User: The target is human nucleoredoxin-like protein 2 (NXNL2): MVDILGERHLVTCKGATVEAEAALQNKVVALYFAAARCAPSRDFTPLLCDFYTALVAEARRPAPFEVVFVSADGSSQEMLDFMRELHGAWLALPFHDPYRHELRKRYNVTAIPKLVIVKQNGEVITNKGRKQIRERGLACFQDWVEAADIFQNFSV

The starting nanobody, numbered sequentially like the target, is: QLQLVESGGGLVQPGGSLRLSCEASGFTFSDYAMGWYRQAPGKQRELVAFITMGGSTNYADSVKGRFTISRDNAKNTVYLQMNSLRPEDTAIYYCAAGEYTIEWDSGSYEVTYDYWGKGTPVTVSS

The two are predicted to dock like this:
Amino acid sequence: MVDILGERHLVTCKGATVEAEAALQNKVVALYFAAARCAPSRDFTPLLCDFYTALVAEARRPAPFEVVFVSADGSSQEMLDFMRELHGAWLALPFHDPYRHELRKRYNVTAIPKLVIVKQNGEVITNKGRKQIRERGLACFQDWVEAADIFQNFSV
Amino acid sequence: QLQLVESGGGLVQPGGSLRLSCEASGFTFSDYAMGWYRQAPGKQRELVAFITMGGSTNYADSVKGRFTISRDNAKNTVYLQMNSLRPEDTAIYYCAAGEYTIEWDSGSYEVTYDYWGKGTPVTVSS
């Protein structure tokens, strides 16, 4: 993840800080653009949480997958409350990190929610992540991990 | 694969009522936004109403106060209750399923429909 998140820090819903390179190394990364006051974001987030939980949190062999939430919220408190209420145990860019806006521009995000699946170098695997999860469930991850050239055993 | 089958259309007099149903089969119905569209002869297809996964509704101005969209996730069915029908409501009514988003700049809903029914005709005539 050196190309897009390299030396940055990410946060958990409990406020713990992690180094992006260490947390995202050798994983398929989903950039999740969303906001607490956005009804479509609130409708989709539980589905993404179920997907993430099955692949990572409750899997016998966790898949090489991580979600980075890129908040479009208006305040740090709205962002944190959203994460605590509906999100899975994934990561986010800090609310005050202006890179949130750079990522939106880089991936041309004009509407939310948006789920962009990227390689380690930031190249897009698909910008239709929501549709693929909704229609194919866990099976779509096999296509993503193959496109990312990641060779790791996991339970899917 | 998601399939949508409309029913409930027919001939009705002005001022009358009809209830359209659209039964979905295949994928998880509760994961989709649902909409009703209509197309009158010689006219473009237009949105009538949509209902979100969470139950929020939106209506075309021409039908507000007369039509009600609802969904029953247990029956995988979306409904359109049409009251106070007028001759200009004559059209083929289509059910659709898809995704919705909020456009960043405008705050407006955007809906992309992945699946369409074959339609049910409604005629409002004396």

Advisor: All structures and binding effects here are model predictions, with no assay behind them.

User: The first round is Met53Ser/Trp104Tyr. Binder Met53 touches target Asp43, while Trp104 meets target Ala72, Arg104 and Ile112. Does binding drop?

Advisor: No, predicted binding climbs slightly, making this the current lead. Ser53 hydrogen-bonds to Asp43, and Tyr104 loses Ile112 but keeps a backbone bond to target Thr110. A hydroxyl may suit the aspartate, though neither mutation is isolated.

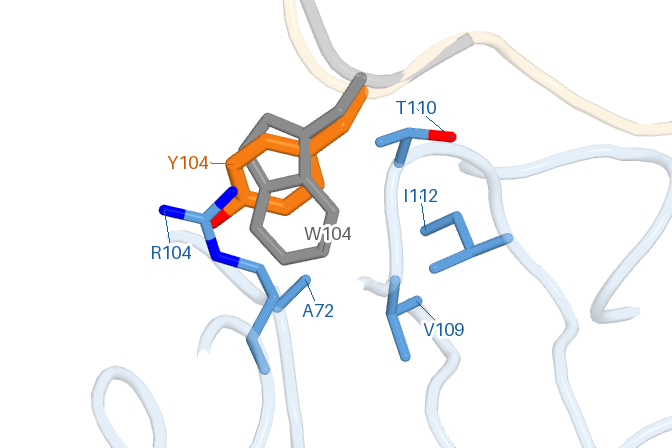
Trp104Tyr, old side chain gray and new orange, with target residues including Ala72, Arg104 and Ile112 in blue. In every panel, a dashed line is a polar contact in that particular model; the discussion ignores those that don't recur across predictions.

User: Explain what Tyr104Trp/Val111Tyr does. In CDR3, Tyr104 rests against target Ala72, Arg104 and Thr110, while Val111 has no steady partner.

Advisor: Predicted binding is about unchanged, so the lead stays. Trp104 adds target Phe33, Val109 and Ile112, and Tyr111 finds no partner. The extra contacts bring no evident benefit.

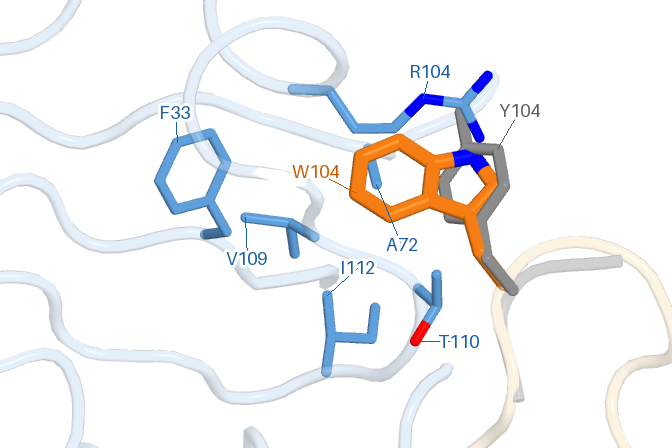
Tyr104Trp with target Phe33, Val109 and Ile112.

User: Would Phe50Tyr/Tyr104Trp be stronger or weaker? It replaces that tyrosine again, plus a CDR2 phenylalanine without lasting target contact.

Advisor: Much weaker, the model suggests, and it is dropped. No reliable bound arrangement emerges. Since Trp104 is tolerated elsewhere, Tyr50's hydroxyl may disturb the nanobody's own packing.

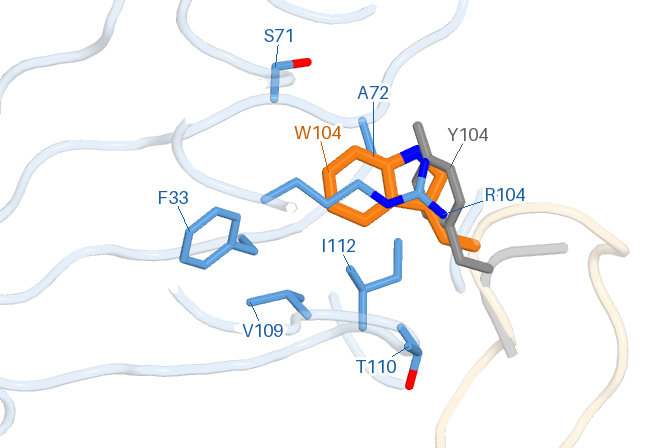
Tyr104Trp with target Phe33, Ala72 and Arg104.

User: Judge Glu103Thr/Tyr104Trp/Glu110Tyr. Besides that tyrosine, it replaces two CDR3 glutamates that graze target Ala111. Does binding drop?

Advisor: No, it is predicted to hold steady, and the lead stands. Trp104 regains its wider contacts, Tyr110 leans on Ala111, and binder Asp31 forms salt bridges with target Arg130 and Arg134. Binder Tyr100 loses target Asp43, perhaps offsetting those gains.

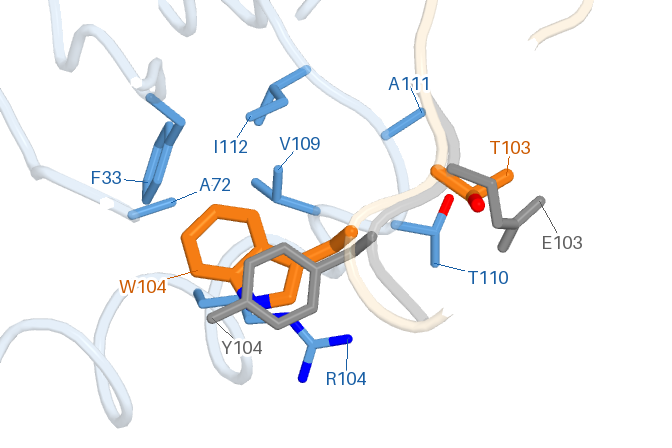
Glu103Thr/Tyr104Trp with target Phe33, Thr110 and Ala111.

User: What does Thr101Gln do? This CDR3 threonine lies against target Ala111 and Ile112.

Advisor: It greatly enhances predicted binding and becomes the current lead. Gln101 keeps both contacts and hydrogen-bonds to target Arg130. The longer amide's reach probably helps, although binder Ser53 and Gly54 lose their bonds to target Asp43.

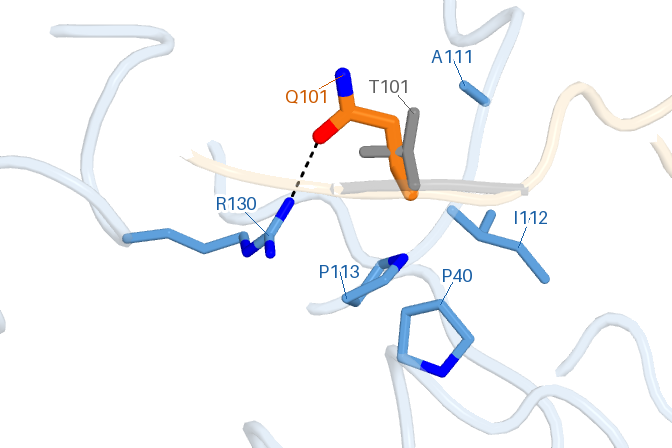
Thr101Gln with target Ala111, Ile112 and Arg130.

User: Is Gln101Thr/Tyr104Trp/Glu110Thr stronger or weaker? It replaces that glutamine, the tyrosine beside target Ala72, and the glutamate grazing target Ala111.

Advisor: Slightly stronger by prediction, so all three carry forward. Thr101 gives up the Arg130 bond, Trp104 reaches target Phe33, Val109 and Ile112, and binder Thr110 has no steady partner. Binder Asp31 pairs with target Arg130 and Arg134. Hydrophobic packing and charge pairing may compensate together.

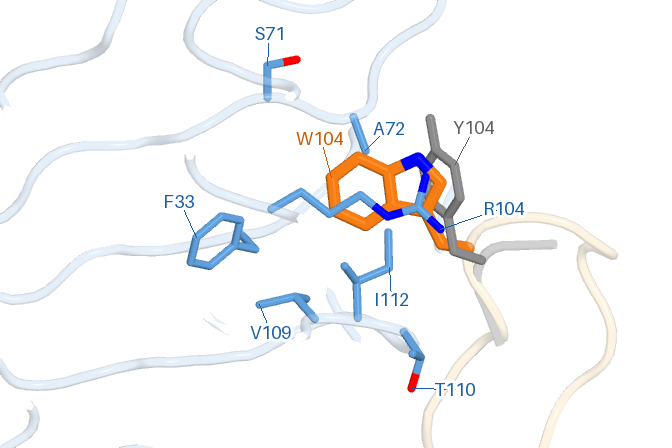
Tyr104Trp with target Phe33, Val109 and Ile112.

User: Judge Thr110Val, at that partnerless binder position. Does binding drop?

Advisor: Yes, predicted binding drops sharply, so threonine stays. Val110 also lacks a partner, and binder Asp31 loses its salt bridges. Valine is similarly shaped, so threonine's hydroxyl may support the loop's conformation.

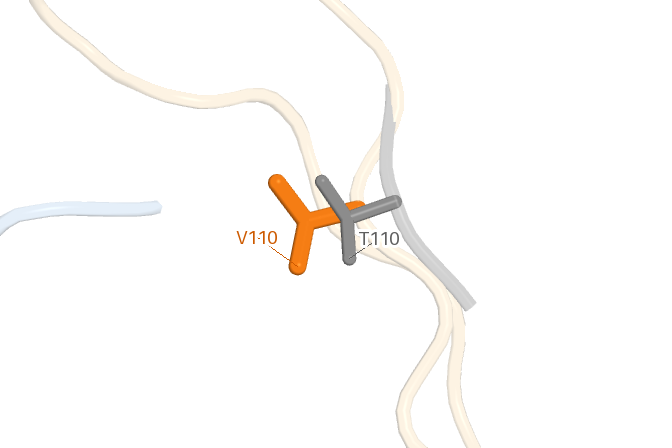
Thr110Val, with no target residue close enough to draw.

User: Explain what Thr110Gln does at the same spot.

Advisor: It severely impairs modelled binding and is discarded. Gln110 brushes target Ala111, and Asp31's salt bridges vanish again. Polarity alone apparently cannot replace threonine.

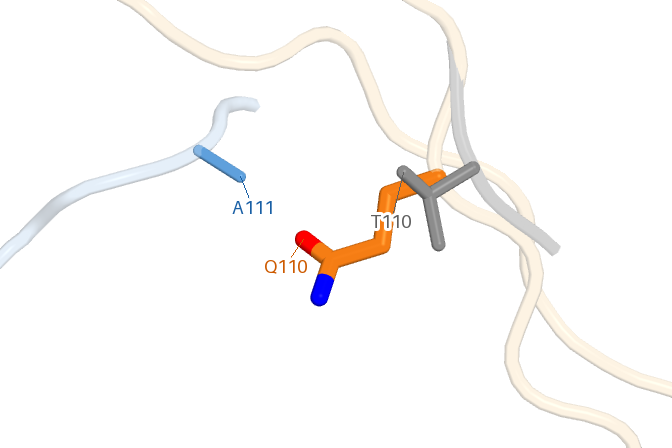
Thr110Gln with target Ala111.

User: Would Ser56Arg/Thr110Glu be stronger or weaker? Neither original residue steadily contacts the target.

Advisor: It is predicted to be equivalent, leaving the lead in place. Arg56 in CDR2 touches target Ala39 and forms a salt bridge with Asp43, while Glu110 stays unengaged. The contacts do not explain why glutamate is tolerated here.

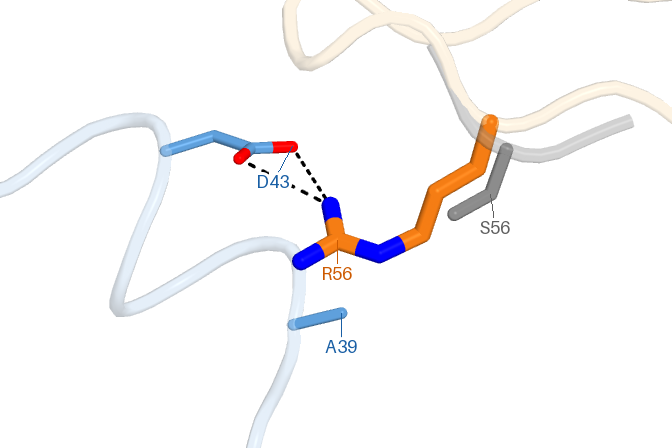
Ser56Arg with target Ala39 and Asp43.

User: Judge Thr28Asp/Thr110Glu, replacing two threonines without regular target partners. Does binding drop?

Advisor: Yes, steeply in the prediction, and the lead stays. Asp28 in CDR1 only skims target Arg134, and Glu110 skims target Ala111. Given the previous round, suspicion falls on Asp28, whose charge may suit its surroundings poorly.

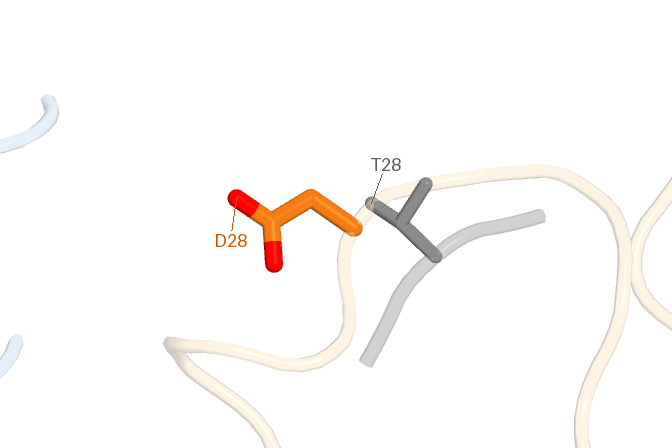
Thr28Asp, with no target residue near enough to show.

User: Explain Thr28Ile/Ile102Met/Glu103Val. Binder Thr28 is unengaged, Ile102 touches target Cys38 and Pro40, and Glu103 grazes target Thr110 and Ala111.

Advisor: It enhances predicted binding and becomes the current lead. Ile28 nestles against target Leu47, Ile133 and Arg134, with a backbone bond to Arg134. Met102 trades Pro40 for packing against target Ile112, keeping its backbone bond there, while Val103 stays peripheral. The hydrophobic fit at 28 plausibly helps, but credit belongs to the trio.

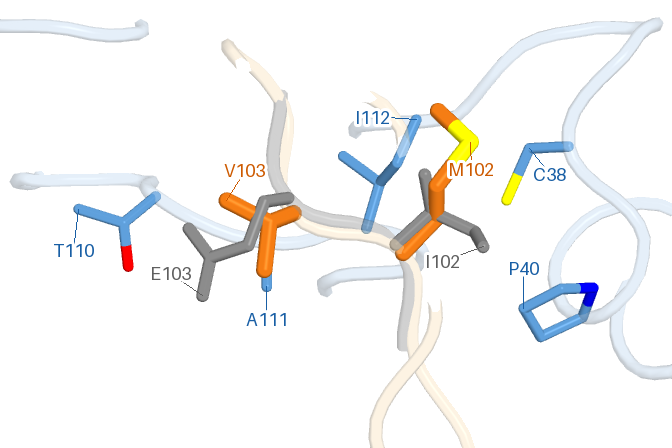
Ile102Met/Glu103Val with target Cys38, Pro40 and Ile112.

User: Is Ile28Thr/Ser30Arg stronger or weaker? It replaces that nestled isoleucine and a serine brushing target Leu47.

Advisor: Neither, according to the model, so the lead holds. Thr28 merely grazes target Arg134, but Arg30 lies against Leu47 and pairs with target Asp50. Binder Asp114 also bridges to target Lys131 and Arg134. Salt bridges may make up for lost packing.

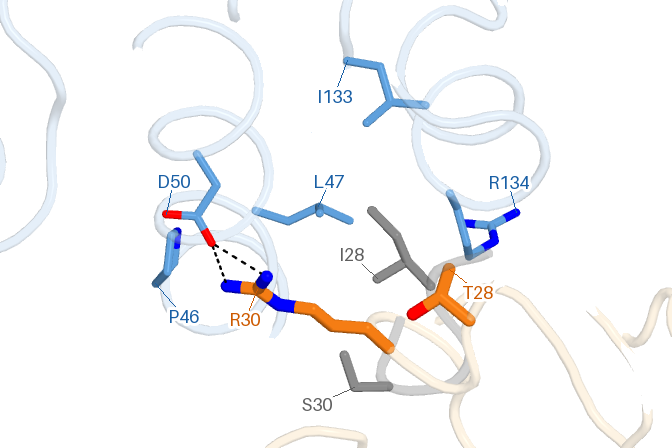
Ile28Thr/Ser30Arg with target Leu47, Asp50 and Arg134.

User: Judge Phe27Tyr. This CDR1 ring covers target Glu135, Arg136 and Gly137. Does binding drop?

Advisor: No, computed binding holds steady, and Phe27 stays. Tyrosine covers the same residues, its hydroxyl apparently adding little.

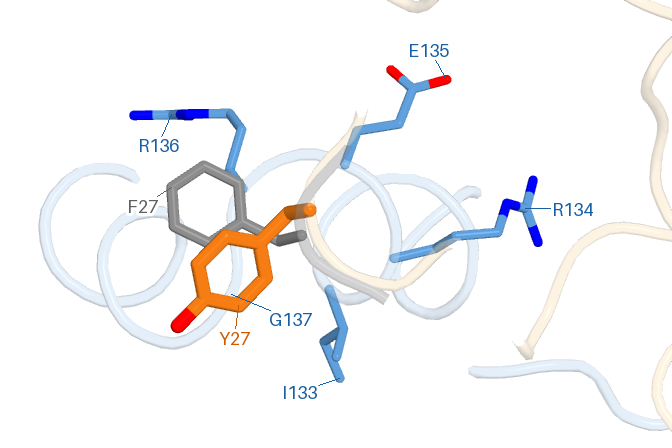
Phe27Tyr with target Glu135, Arg136 and Gly137.

User: What does Ser56Arg do alone? The serine still has no stable target contact.

Advisor: It impairs predicted binding and is set aside. Arg56 again forms a salt bridge with target Asp43, so contacts do not explain the loss. Desolvating and immobilizing arginine may cost more than the pairing returns.

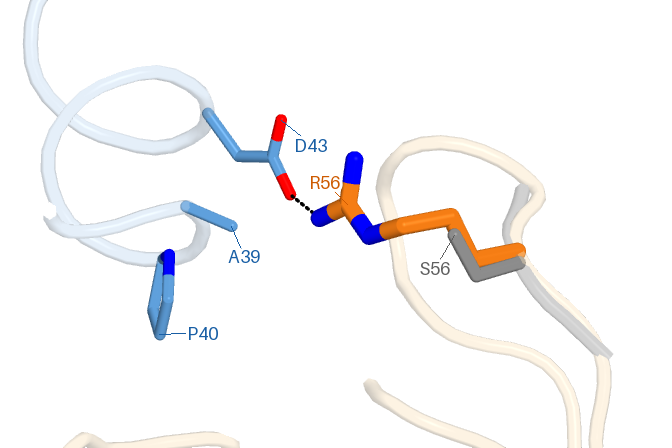
Ser56Arg with target Ala39, Pro40 and Asp43.

User: Would Phe27Asn/Asp114Ala be stronger or weaker? Phe27 spans target Glu135 to Gly137, and CDR3's Asp114 lightly touches target Lys131 and Arg134.

Advisor: Weaker, the prediction suggests, so the lead remains. Asn27 hydrogen-bonds to the backbone of target Arg136 but loses Gly137, and Ala114 is unengaged. Losing either the ring or the negative charge could be responsible.

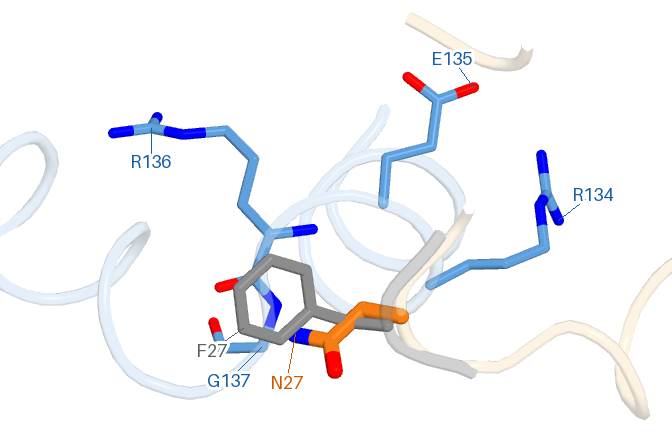
Phe27Asn with target Glu135, Arg136 and Gly137.

User: Judge Phe27Tyr/Ser30Arg/Ser53Tyr. Phe27 covers that same stretch, Ser30 brushes target Leu47, and Ser53 hydrogen-bonds to target Asp43. Does binding drop?

Advisor: No, predicted binding is about level, and the lead is unchanged. Arg30 pairs with target Asp50, but Tyr27 keeps only target Glu135 and Tyr53 hardly reaches Asp43. Binder Ile28 loses target Leu47, Ile133 and its backbone bond. Gains and losses probably cancel.

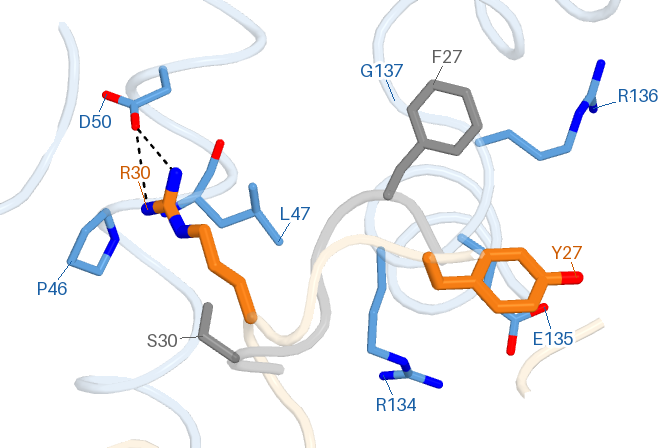
Phe27Tyr/Ser30Arg with target Leu47, Asp50 and Glu135.

User: Which design comes out best, and what does this target want?

Advisor: The round eleven lead, predicted to bind far better than the start, carries Thr28Ile/Met53Ser/Ile102Met/Glu103Val/Glu110Thr: QLQLVESGGGLVQPGGSLRLSCEASGFIFSDYAMGWYRQAPGKQRELVAFITSGGSTNYADSVKGRFTISRDNAKNTVYLQMNSLRPEDTAIYYCAAGEYTMVWDSGSYTVTYDYWGKGTPVTVSS

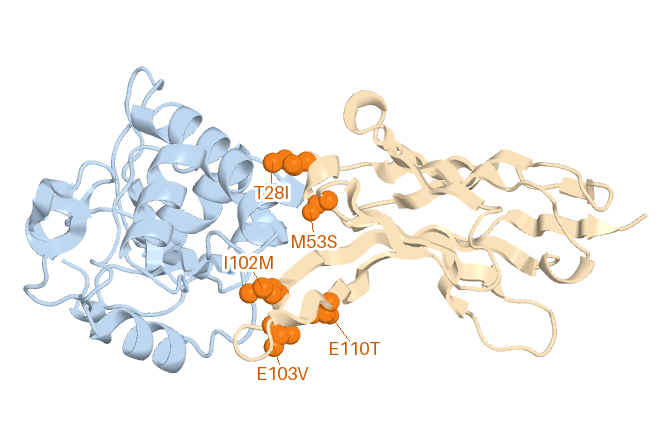
The final complex, target pale blue and binder pale orange, with side chains that differ from the start as orange spheres.

The predictions favor a CDR3 whose positions 102 and 104 bond to the backbone of target Ile112 and Thr110. Their side chains are hydrophobic: methionine against target Cys38, and tryptophan among target Phe33, Ala72 and Val109, though tyrosine also serves at 104. At binder 101, glutamine reaching target Arg130 helps in the one background tried, although the best design has threonine.

In CDR1, they favor an aromatic ring at 27 over target Glu135 to Gly137, and isoleucine at 28 beside target Leu47 and Ile133. Acidic binder residues 31, 99 and 105 complement the target's arginines, and a small hydroxyl at 53 suits target Asp43.

They disfavor valine or glutamine in place of binder Thr110, despite its lack of steady contact, and arginine alone at 56, despite its salt bridge. Binder Asp28, Tyr50 and the Asn27/Ala114 pair also look best avoided, though each appears only in combined mutations.